Client: One histidine stands out on this target, the putative CheA signal transduction histidine kinase from Ligilactobacillus equi, because it offers both an aromatic ring and polar nitrogens. The binder is a nanobody, and both chains are numbered straight through from their first residue.
Target: MLVNEFLQASQGLDGKRQVVWKNEKEQYQALTRLQSQSQGYQLITSEDGGITLNDLRIKLQALSKDEHLFLPDERPLLGYQIFHPTIICLN
Starting nanobody: QVQLVESGGGLVQAGGSLRLSCAASGFISNAILLAWYRQAPGKEREWVAAIIRAKNIKKYADSVKGRFTISRDNAKNTVYLQMNSLKPEDTAVYYCYVLSGREYWGQGTQVTVSA

Predicted complex (target, then binder):
Amino acid sequence: MLVNEFLQASQGLDGKRQVVWKNEKEQYQALTRLQSQSQGYQLITSEDGGITLNDLRIKLQALSKDEHLFLPDERPLLGYQIFHPTIICLN
Amino acid sequence: QVQLVESGGGLVQAGGSLRLSCAASGFISNAILLAWYRQAPGKEREWVAAIIRAKNIKKYADSVKGRFTISRDNAKNTVYLQMNSLKPEDTAVYYCYVLSGREYWGQGTQVTVSA
Repeated sequence: MLVNEFLQASQGLDGKRQVVWKNEKEQYQALTRLQSQSQGYQLITSEDGGITLNDLRIKLQALSKDEHLFLPDERPLLGYQIFHPTIICLN
Repeated sequence: QVQLVESGGGLVQAGGSLRLSCAASGFISNAILLAWYRQAPGKEREWVAAIIRAKNIKKYADSVKGRFTISRDNAKNTVYLQMNSLKPEDTAVYYCYVLSGREYWGQGTQVTVSA
């Protein structure tokens, strides 16, 4: 998924949602930052901290619209799921 | 693994107050989400309040804003829900919820608000 595609697909969501990812072991992890890589940006998780959807939007708006987004396991970002009003889960 | 036990439910008259506690057997200081849900008889379980780790934001359902307060005490490994100005429509089983790697649910505590 391109940066611009994600920004457009998510624009109607409450920006105060915390951004999470569910790993291959079915465990939720909070996203904390972006890391550049050869074909775009990788979403990175940590045991401490977290970013809101607004924090993510601000970071992405500083990037090229045509950059690709990758999950913490380096797979391409495909979309998101909502299972709680305060969360956005990237997948 | 985290186990959650709610307490502090009971019978109270409309306009009264209750304080719910959720004691966790596991570490919750880094939990992604701490929340309370409730389920009234014949209704679906609904979200009430949450603390999210990102910026330590507290959020409330519209039906309880200004009346309920979520908080936590990391030293006691406990989440609280202070419920003020209770109404009969607040009658429900209240559930503690923790997201920390996995989802964890408590067994629930009954709150009954009489007219």
That histidine is the target's H84. What meets it, and what surrounds it?

Consultant: In the starting model, the binder's Y37 hydrogen-bonds to target H84, while its L33 and W47 lie against it. Nearby are the target's nonpolar I87, its aromatic Y28 and an acidic stretch at E47 and D48. Nothing here has been tested at the bench: every structure, and every effect on binding, is a model's prediction. The starting design is our first incumbent, and a replacement is kept only if it ranks better.

Client: The first step is N30→L + I52→Q + L99→T, with one replacement in each of the three CDRs. How does it fare?

Consultant: It ranks far worse, so the incumbent stays. Binder N30 had hydrogen-bonded to target D48, I52 had rested on Q18 and T86, and L99 had covered Y28 and F83. The new complex can't be placed reliably, so its contacts can't be read. Leucine at 30 cannot hydrogen-bond to D48 through its side chain, which may be part of the cost, but the three changes can't be separated.

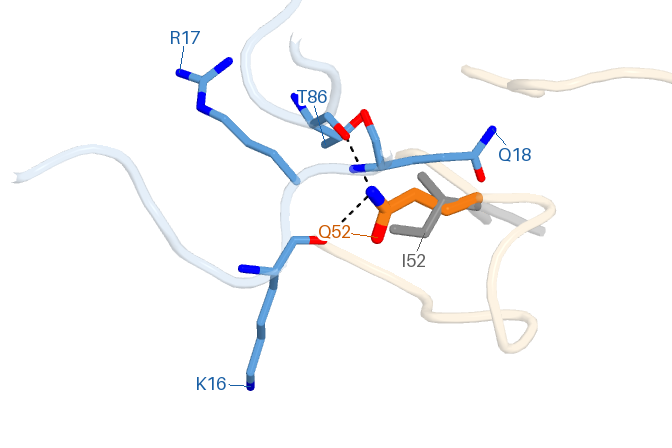
Close-up of I52→Q beside the target's K16, R17, Q18 and T86, with the old side chain gray, the new one orange and the target blue. Here and below, any dashes link polar atoms that lie close in one sampled model; only those that persist from model to model count as bonds in the text.

Client: Next is a single replacement in CDR3, G101→E. Does it help?

Consultant: No, it is expected to hurt badly, and the incumbent is unchanged. G101 had paired with target Y28, backbone to backbone. With glutamate there, the model no longer settles on a dependable arrangement. A likely reason is that a bulky, charged side chain now sits where there was none.

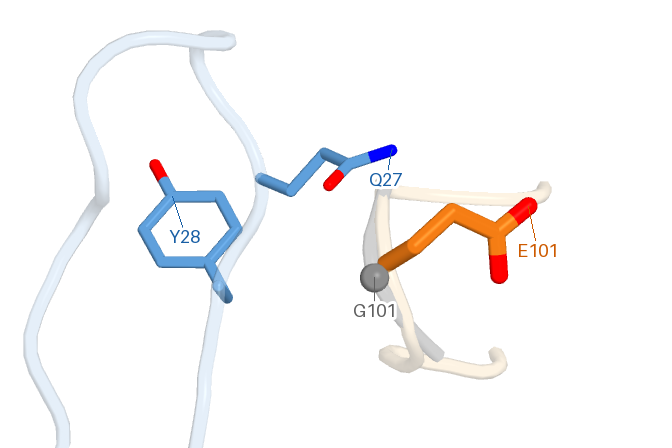
Close-up of G101→E beside the target's Q27 and Y28.

Client: What about I32→F + I52→L + A54→D, across CDR1 and CDR2?

Consultant: This trio is predicted to bind far worse, and it is dropped. I32 had a backbone hydrogen bond to target Q18 and lay on Y28 and Q29. I52 touched Q18 and T86, while A54 bonded to Q18 through its backbone and nestled against Q18, G50 and I51. None of these can be traced with confidence afterwards. Aspartate is larger than alanine and charged, so it may suit that close spot poorly, though the blame could lie with any of the three.

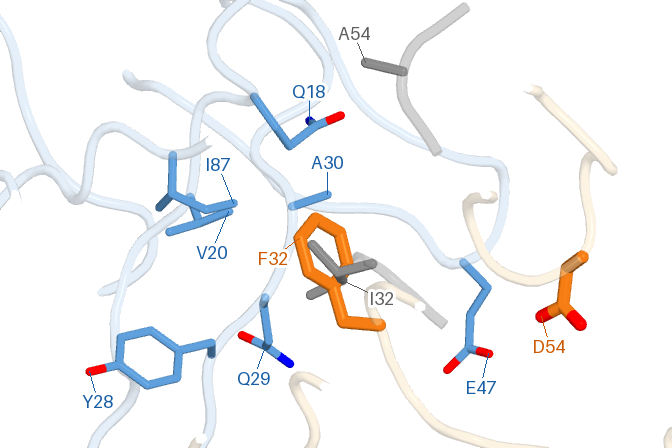
Close-up of I32→F and A54→D beside the target's Q18, V20, Y28, Q29, A30, E47 and I87.

Client: Another trio in the same two loops is N30→E + I32→V + A54→Y. Is it any better?

Consultant: It is expected to be a far weaker binder than the incumbent, which stands. The bond from N30 to target D48, the I32 contacts with Q18, Y28 and Q29, and the A54 contacts with Q18, G50 and I51 all give way to a model too uncertain to interpret. Glutamate at 30 would bring a negative charge towards acidic D48, a plausible source of repulsion. The step doesn't show how much each replacement matters.

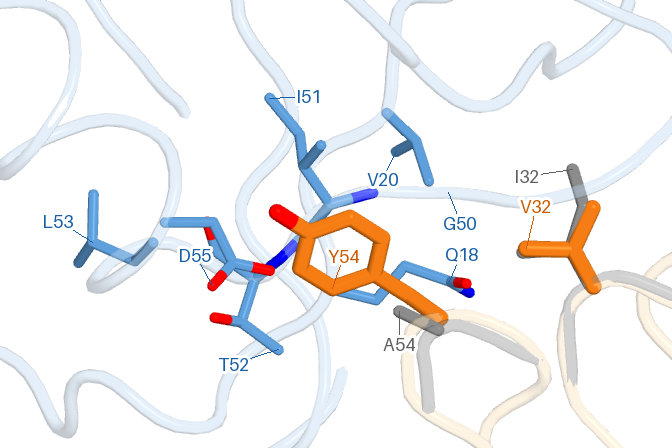
Close-up of I32→V and A54→Y, laid onto the earlier design's pose, beside the target's Q18, V20, G50, I51, T52, L53 and D55.

Client: The next step is I32→F + K59→Q + R102→I, touching all three CDRs. Where does it land?

Consultant: Far below the incumbent in the predicted ranking, so nothing is carried forward. Before the change, I32 held target Q18 and covered Y28 and Q29, while K59 formed a salt bridge with D14 and rested on T86. R102 made only slight contact with K25 and E26. The modelled complex is again unreliable, and the contacts don't reveal which replacement is at fault.

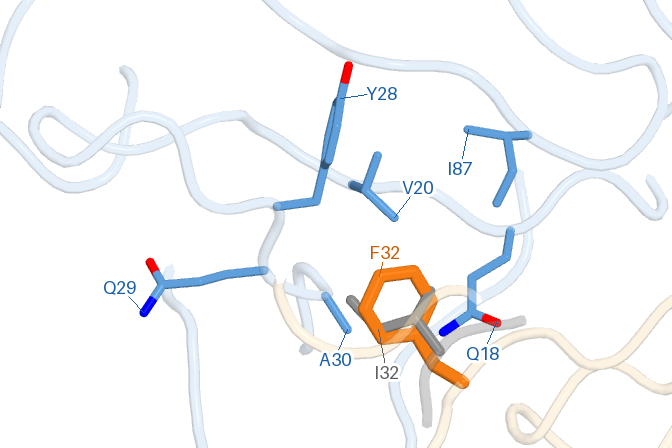
Close-up of I32→F beside the target's Q18, V20, Y28, Q29, A30 and I87.

Client: Now a single, conservative-looking replacement in CDR2: R53→K. Does keeping the positive charge suffice?

Consultant: Apparently not: it ranks far worse, and the incumbent stays. The R53 side chain had hydrogen-bonded to the target backbone at S46, E47 and G49 and lain along D48, while its own backbone bonded to Q18. With lysine, no trustworthy arrangement emerges. Lysine keeps the charge but has fewer hydrogen-bonding groups, which probably makes it a poorer match for several backbone partners.

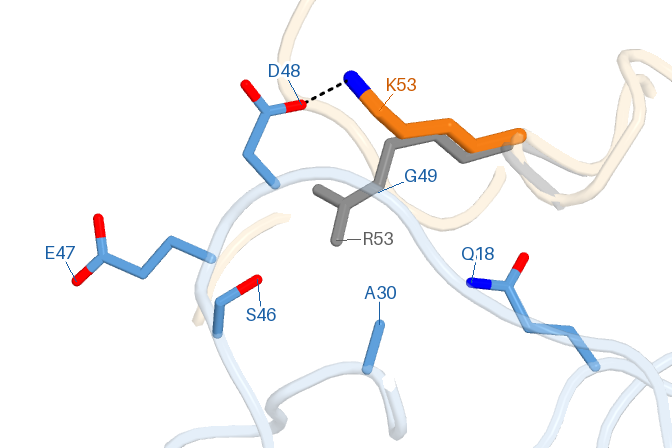
Close-up of R53→K beside the target's Q18, A30, S46, E47, D48 and G49.

Client: What follows from I32→V + I52→V + R102→E?

Consultant: A far weaker binder is expected, so the incumbent is kept. I32 had been bonded to target Q18 and set against Y28 and Q29, I52 had touched Q18 and T86, and R102 had brushed K25 and E26. The new interface can't be resolved with confidence. Valine is smaller than isoleucine and may cover less of the target at position 32, but the other two changes cloud that reading.

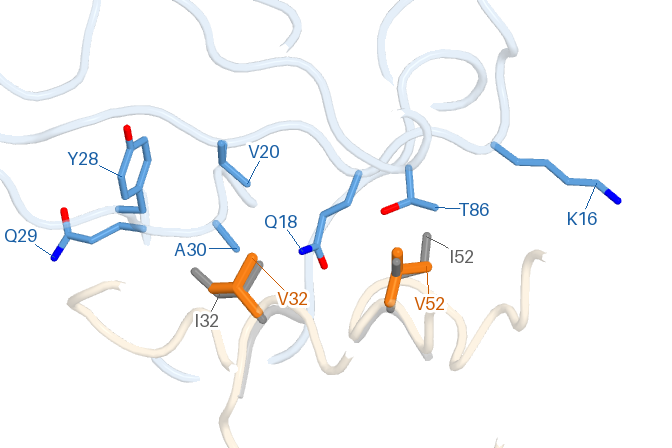
Close-up of I32→V and I52→V beside the target's K16, Q18, V20, Y28, Q29, A30 and T86.

Client: Next, a lone replacement in CDR1, L33→E, puts a charge where there was a nonpolar side chain. What happens?

Consultant: It is predicted to bind far better, and becomes the new incumbent. L33 had rested on target H84 and I87. E33 gives up H84 but stays against I87 and gains a hydrogen bond to T86. The Y37 packing on H84, the L99 contact with F83 and the I32 backbone bond to Q18 disappear, though I32 now touches Q18 directly. Glutamate can hydrogen-bond to polar T86 as leucine's side chain cannot, which probably outweighs those losses.

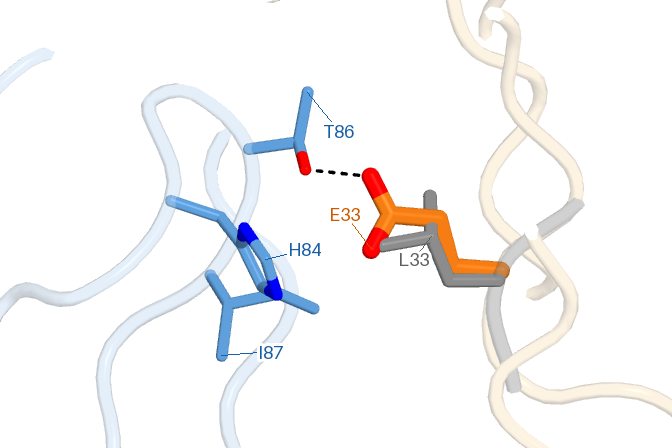
Close-up of L33→E beside the target's H84, T86 and I87.

Client: Building on E33, the next step is N30→K + K59→N + R102→Y. How does that trio do?

Consultant: It ranks better, and all three replacements join E33 in the new incumbent. N30 had hydrogen-bonded to target D48 and the backbone of E47; K30 forms salt bridges with both residues. Y102 bonds to the backbone of K25 and lies on Q27, where R102 had only grazed its neighbours. On the other side of the ledger, N59 loses K59's salt bridge with D14, its bond to the P85 backbone and its contact with T86. Opposite charges at position 30 offer a likely benefit, but no single replacement can claim the gain.

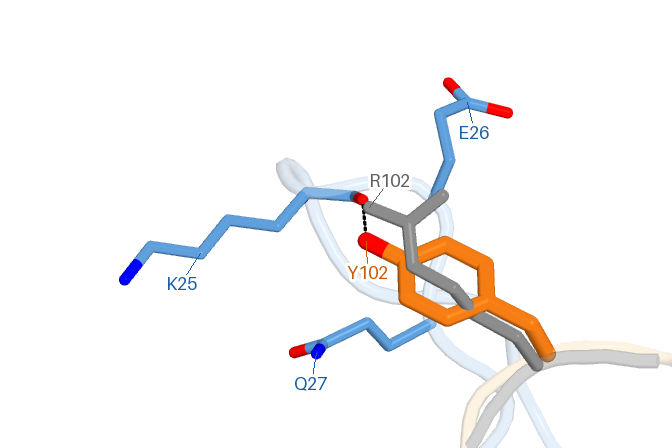
Close-up of R102→Y beside the target's K25, E26 and Q27.

Client: From that design, what does I52→G + R53→Y + K55→R do in CDR2?

Consultant: It is expected to hurt a great deal, so the incumbent remains. G52 only grazes target Q18, which I52 had covered. Y53 still bonds to the G49 backbone and touches D48 and G49, but R53's links to Q18, S46 and E47 are gone. R55 preserves the salt bridge with D55. The thinner contact at 52 and 53 is a reasonable suspect, though the two can't be told apart.

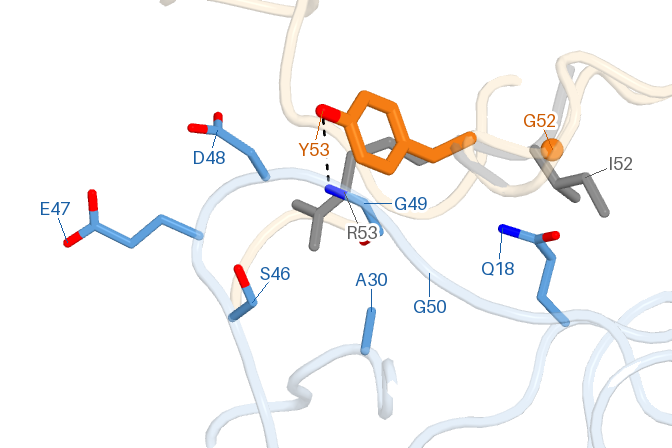
Close-up of I52→G and R53→Y beside the target's Q18, A30, S46, E47, D48, G49 and G50.

Client: A very small replacement comes next in CDR2: A54→S. Is it tolerated?

Consultant: The prediction says no: it ranks far worse and is discarded. Yet S54 keeps everything A54 had, namely the backbone bond to target Q18 and the contacts with Q18, G50 and I51, and it adds a side-chain bond to the G50 backbone. Elsewhere, K30 loses its salt bridge with E47, and R53 no longer lies against that residue. These changes don't clearly account for so large a drop.

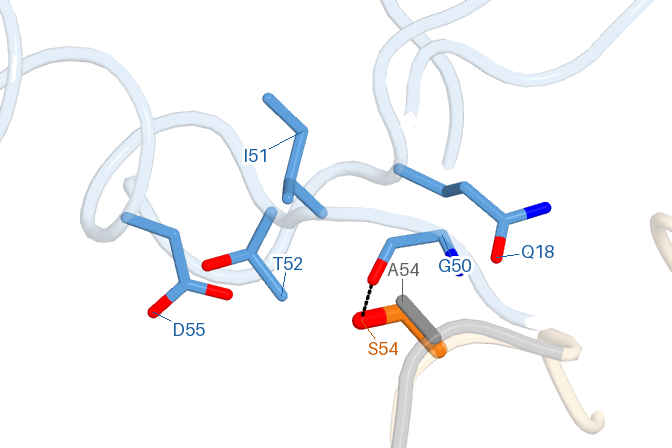
Close-up of A54→S beside the target's Q18, G50, I51, T52 and D55.

Client: And I52→T alone, also in CDR2?

Consultant: It ranks about level with the incumbent, so it isn't adopted. T52 rests on target Q18 just as I52 did. Y102 also picks up a contact with E26, and binder K65 no longer sits near the like-charged K16, but neither shift brings a predicted gain. Threonine probably retains enough side chain to cover Q18.

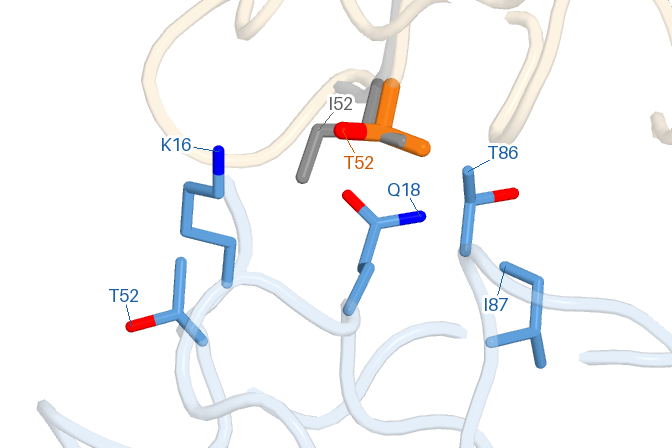
Close-up of I52→T beside the target's K16, Q18, T52, T86 and I87.

Client: Now three replacements in CDR3: L99→Q + G101→R + E103→Y. What is the verdict?

Consultant: The trio is predicted to bind far worse, leaving the incumbent in place. L99 had covered target Y28 and I87, G101 had paired with Y28 through the backbone, and E103 had touched Y28 while hydrogen-bonding to H84. None of this can be followed in the uncertain new model. Glutamine is more polar than leucine and may suit nonpolar I87 less well, but the step doesn't isolate it.

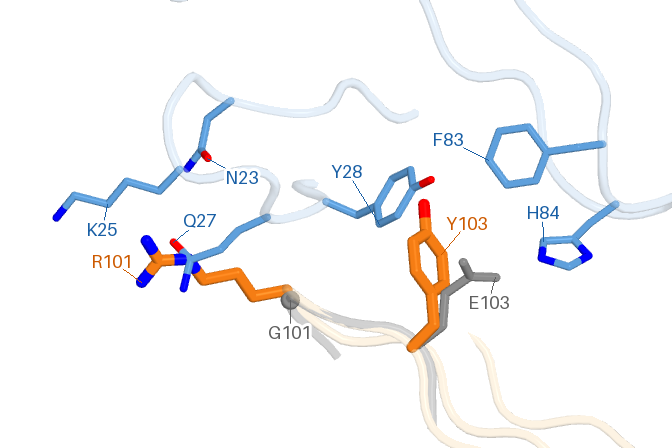
Close-up of G101→R and E103→Y, laid onto the earlier design's pose, beside the target's N23, K25, Q27, Y28, F83 and H84.

Client: R53→K returns, this time on the improved incumbent. Does the new setting rescue it?

Consultant: Only partly. It still ranks worse, though the drop is no longer a large one, and R53 is retained. K53 keeps its backbone bond to target Q18 and lies against D48 and G49, but its side chain bonds to the backbone of E47 alone, where arginine also reached S46 and G49. I32 loses its backbone bond to Q18 and its contact with A30. Lysine's smaller hydrogen-bonding capacity again offers a likely explanation.

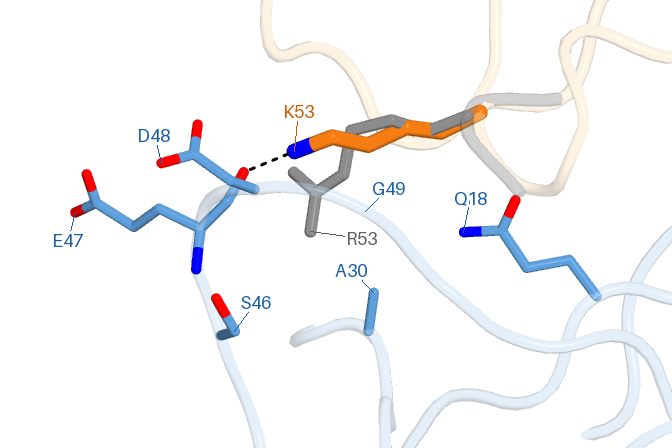
Close-up of R53→K on the improved design beside the target's Q18, A30, S46, E47, D48 and G49.

Client: What if CDR3 gets a large aromatic, L99→W?

Consultant: That is expected to make a far weaker binder, and the incumbent holds. L99 had rested on target Y28 and I87; with tryptophan, the model gives no dependable placement. Tryptophan is nonpolar enough for these neighbours but much bulkier than leucine, so lack of room is a fair inference.

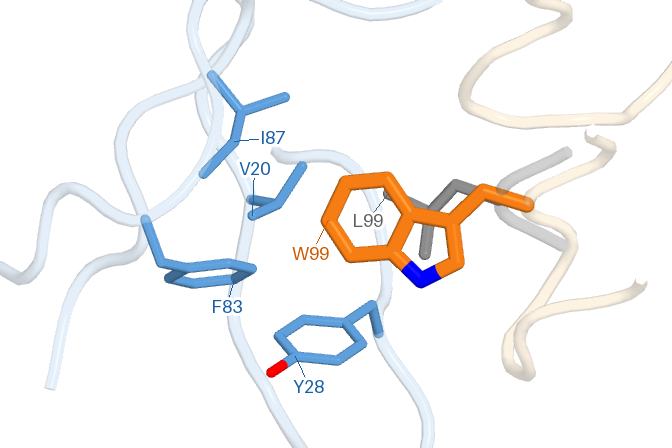
Close-up of L99→W beside the target's V20, Y28, F83 and I87.

Client: The next step is A50→K + I52→L + N59→K, all in or beside CDR2. Do the added charges pay off?

Consultant: They don't: the design ranks far worse and is set aside. Locally, contacts increase. K50 hydrogen-bonds to target T86, L52 touches both Q18 and T86, and K59 restores the salt bridge with D14. Meanwhile E33 loses I87, W47 loses T86 and R53 loses its contact with E47. Those losses may matter more than the additions, but the contacts don't settle it.

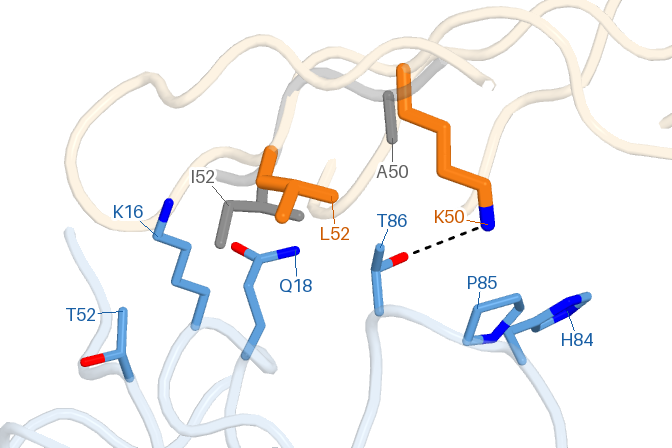
Close-up of A50→K and I52→L beside the target's K16, Q18, T52, H84, P85 and T86.

Client: Back at position 53, how does R53→H compare?

Consultant: It is predicted to bind far worse, and arginine stays. H53 keeps the backbone bond to target Q18 and touches G49, but no side-chain bonds to S46, E47 or G49 remain. K30 also loses its salt bridge with E47. Histidine is shorter than arginine and usually uncharged at neutral pH, so it is probably a weak substitute beside this acidic stretch.

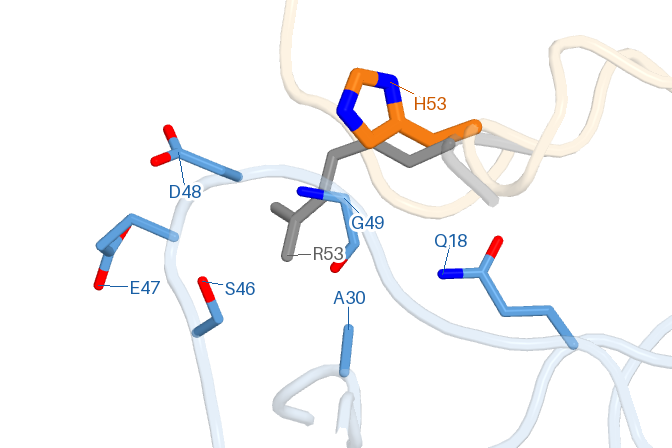
Close-up of R53→H beside the target's Q18, A30, S46, E47, D48 and G49.

Client: What about K55→Y + G101→I + E103→L, spanning CDR2 and CDR3?

Consultant: This step ranks far worse, and none of it is kept. Y55 swaps a salt bridge with target D55 for a hydrogen bond. I101 keeps the backbone pairing with Y28 and adds contact with Q27. L103 covers Y28 and F83 but gives up E103's bond to H84, and Y102 loses its bond to the K25 backbone. Losing charged and polar partners is a plausible cost, shared in unknown proportions.

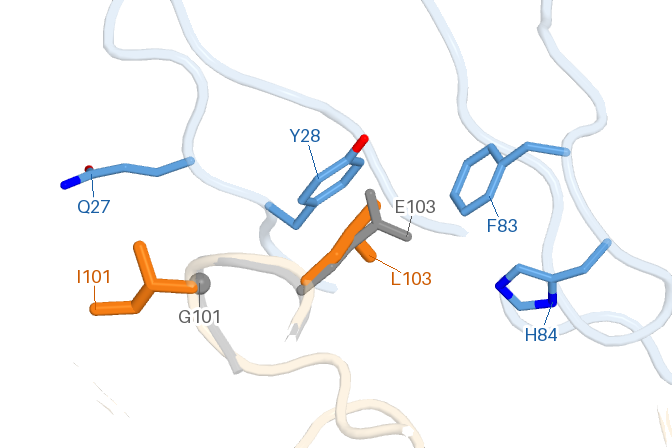
Close-up of G101→I and E103→L beside the target's Q27, Y28, F83 and H84.

Client: And R53→T?

Consultant: It is expected to hurt badly, so the incumbent is unchanged. T53 barely reaches target Q18, and arginine's bonds to Q18, S46, E47 and G49 all vanish. K30 loses its salt bridge with D48, and A54 its backbone bond to Q18. Threonine is short and uncharged, which fits the loss of this whole cluster.

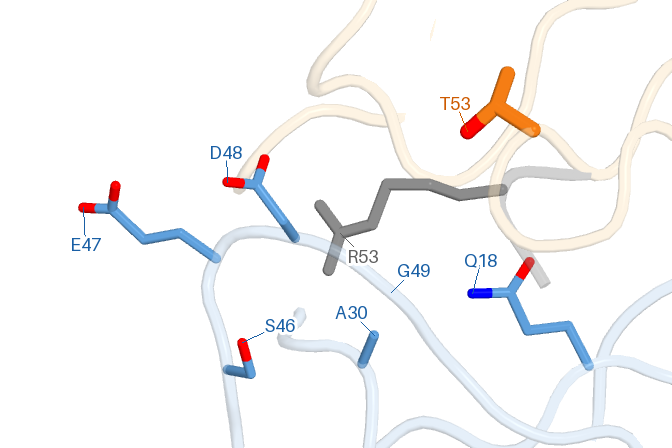
Close-up of R53→T beside the target's Q18, A30, S46, E47, D48 and G49.

Client: That was the last step. Which design comes out on top?

Consultant: The best is the incumbent carrying L33→E + N30→K + K59→N + R102→Y, predicted to bind far better than the start.
Final nanobody: QVQLVESGGGLVQAGGSLRLSCAASGFISKAIELAWYRQAPGKEREWVAAIIRAKNIKNYADSVKGRFTISRDNAKNTVYLQMNSLKPEDTAVYYCYVLSGYEYWGQGTQVTVSA

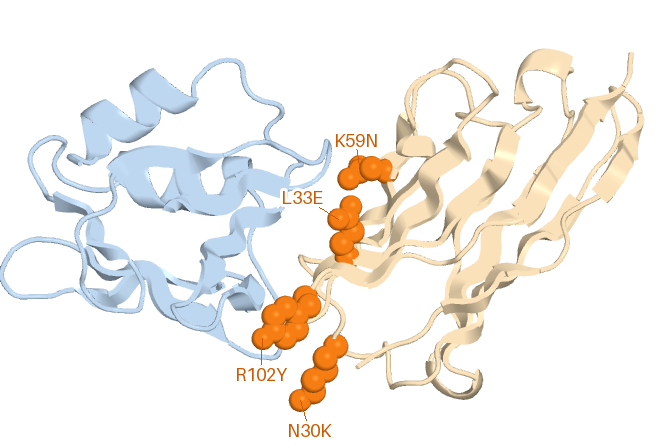
The whole final complex, with the target pale blue, the binder pale orange and the side chains that differ from the start shown as orange spheres.

Client: So what does this target want from a binder?

Consultant: The predictions favor arginine at binder position 53 most consistently. Its side chain serves the backbone of target S46, E47 and G49, and lysine, histidine and threonine each rank worse alone. Position 33 favors glutamate, which bonds to T86 while resting on I87; that large gain came from a single replacement.

Position 30 probably suits a positive charge facing E47 and D48, and position 102 a tyrosine near K25 and Q27, but both arrived together with N59, so their shares are unknown. That same step suggests the salt bridge from K59 to D14 is dispensable.

Keep alanine at 54, since even serine ranks far worse, for reasons the contacts leave unclear. Keep leucine at 99 against Y28 and I87, and avoid tryptophan there. Keep glycine at 101, where glutamate alone is expected to hurt badly. Position 52 is more forgiving, as threonine matches isoleucine. I32, K55 and E103 make sensible contacts with Q18, D55 and H84 respectively, but they were changed only in groups, so keeping them is the cautious choice, not a proven need.

In short, the predictions favor positive charge towards the acidic stretch, a hydrogen-bonding acid at T86, and a modest nonpolar side chain over Y28 and I87. They advise against bulk at 99 and 101, and against trading away R53.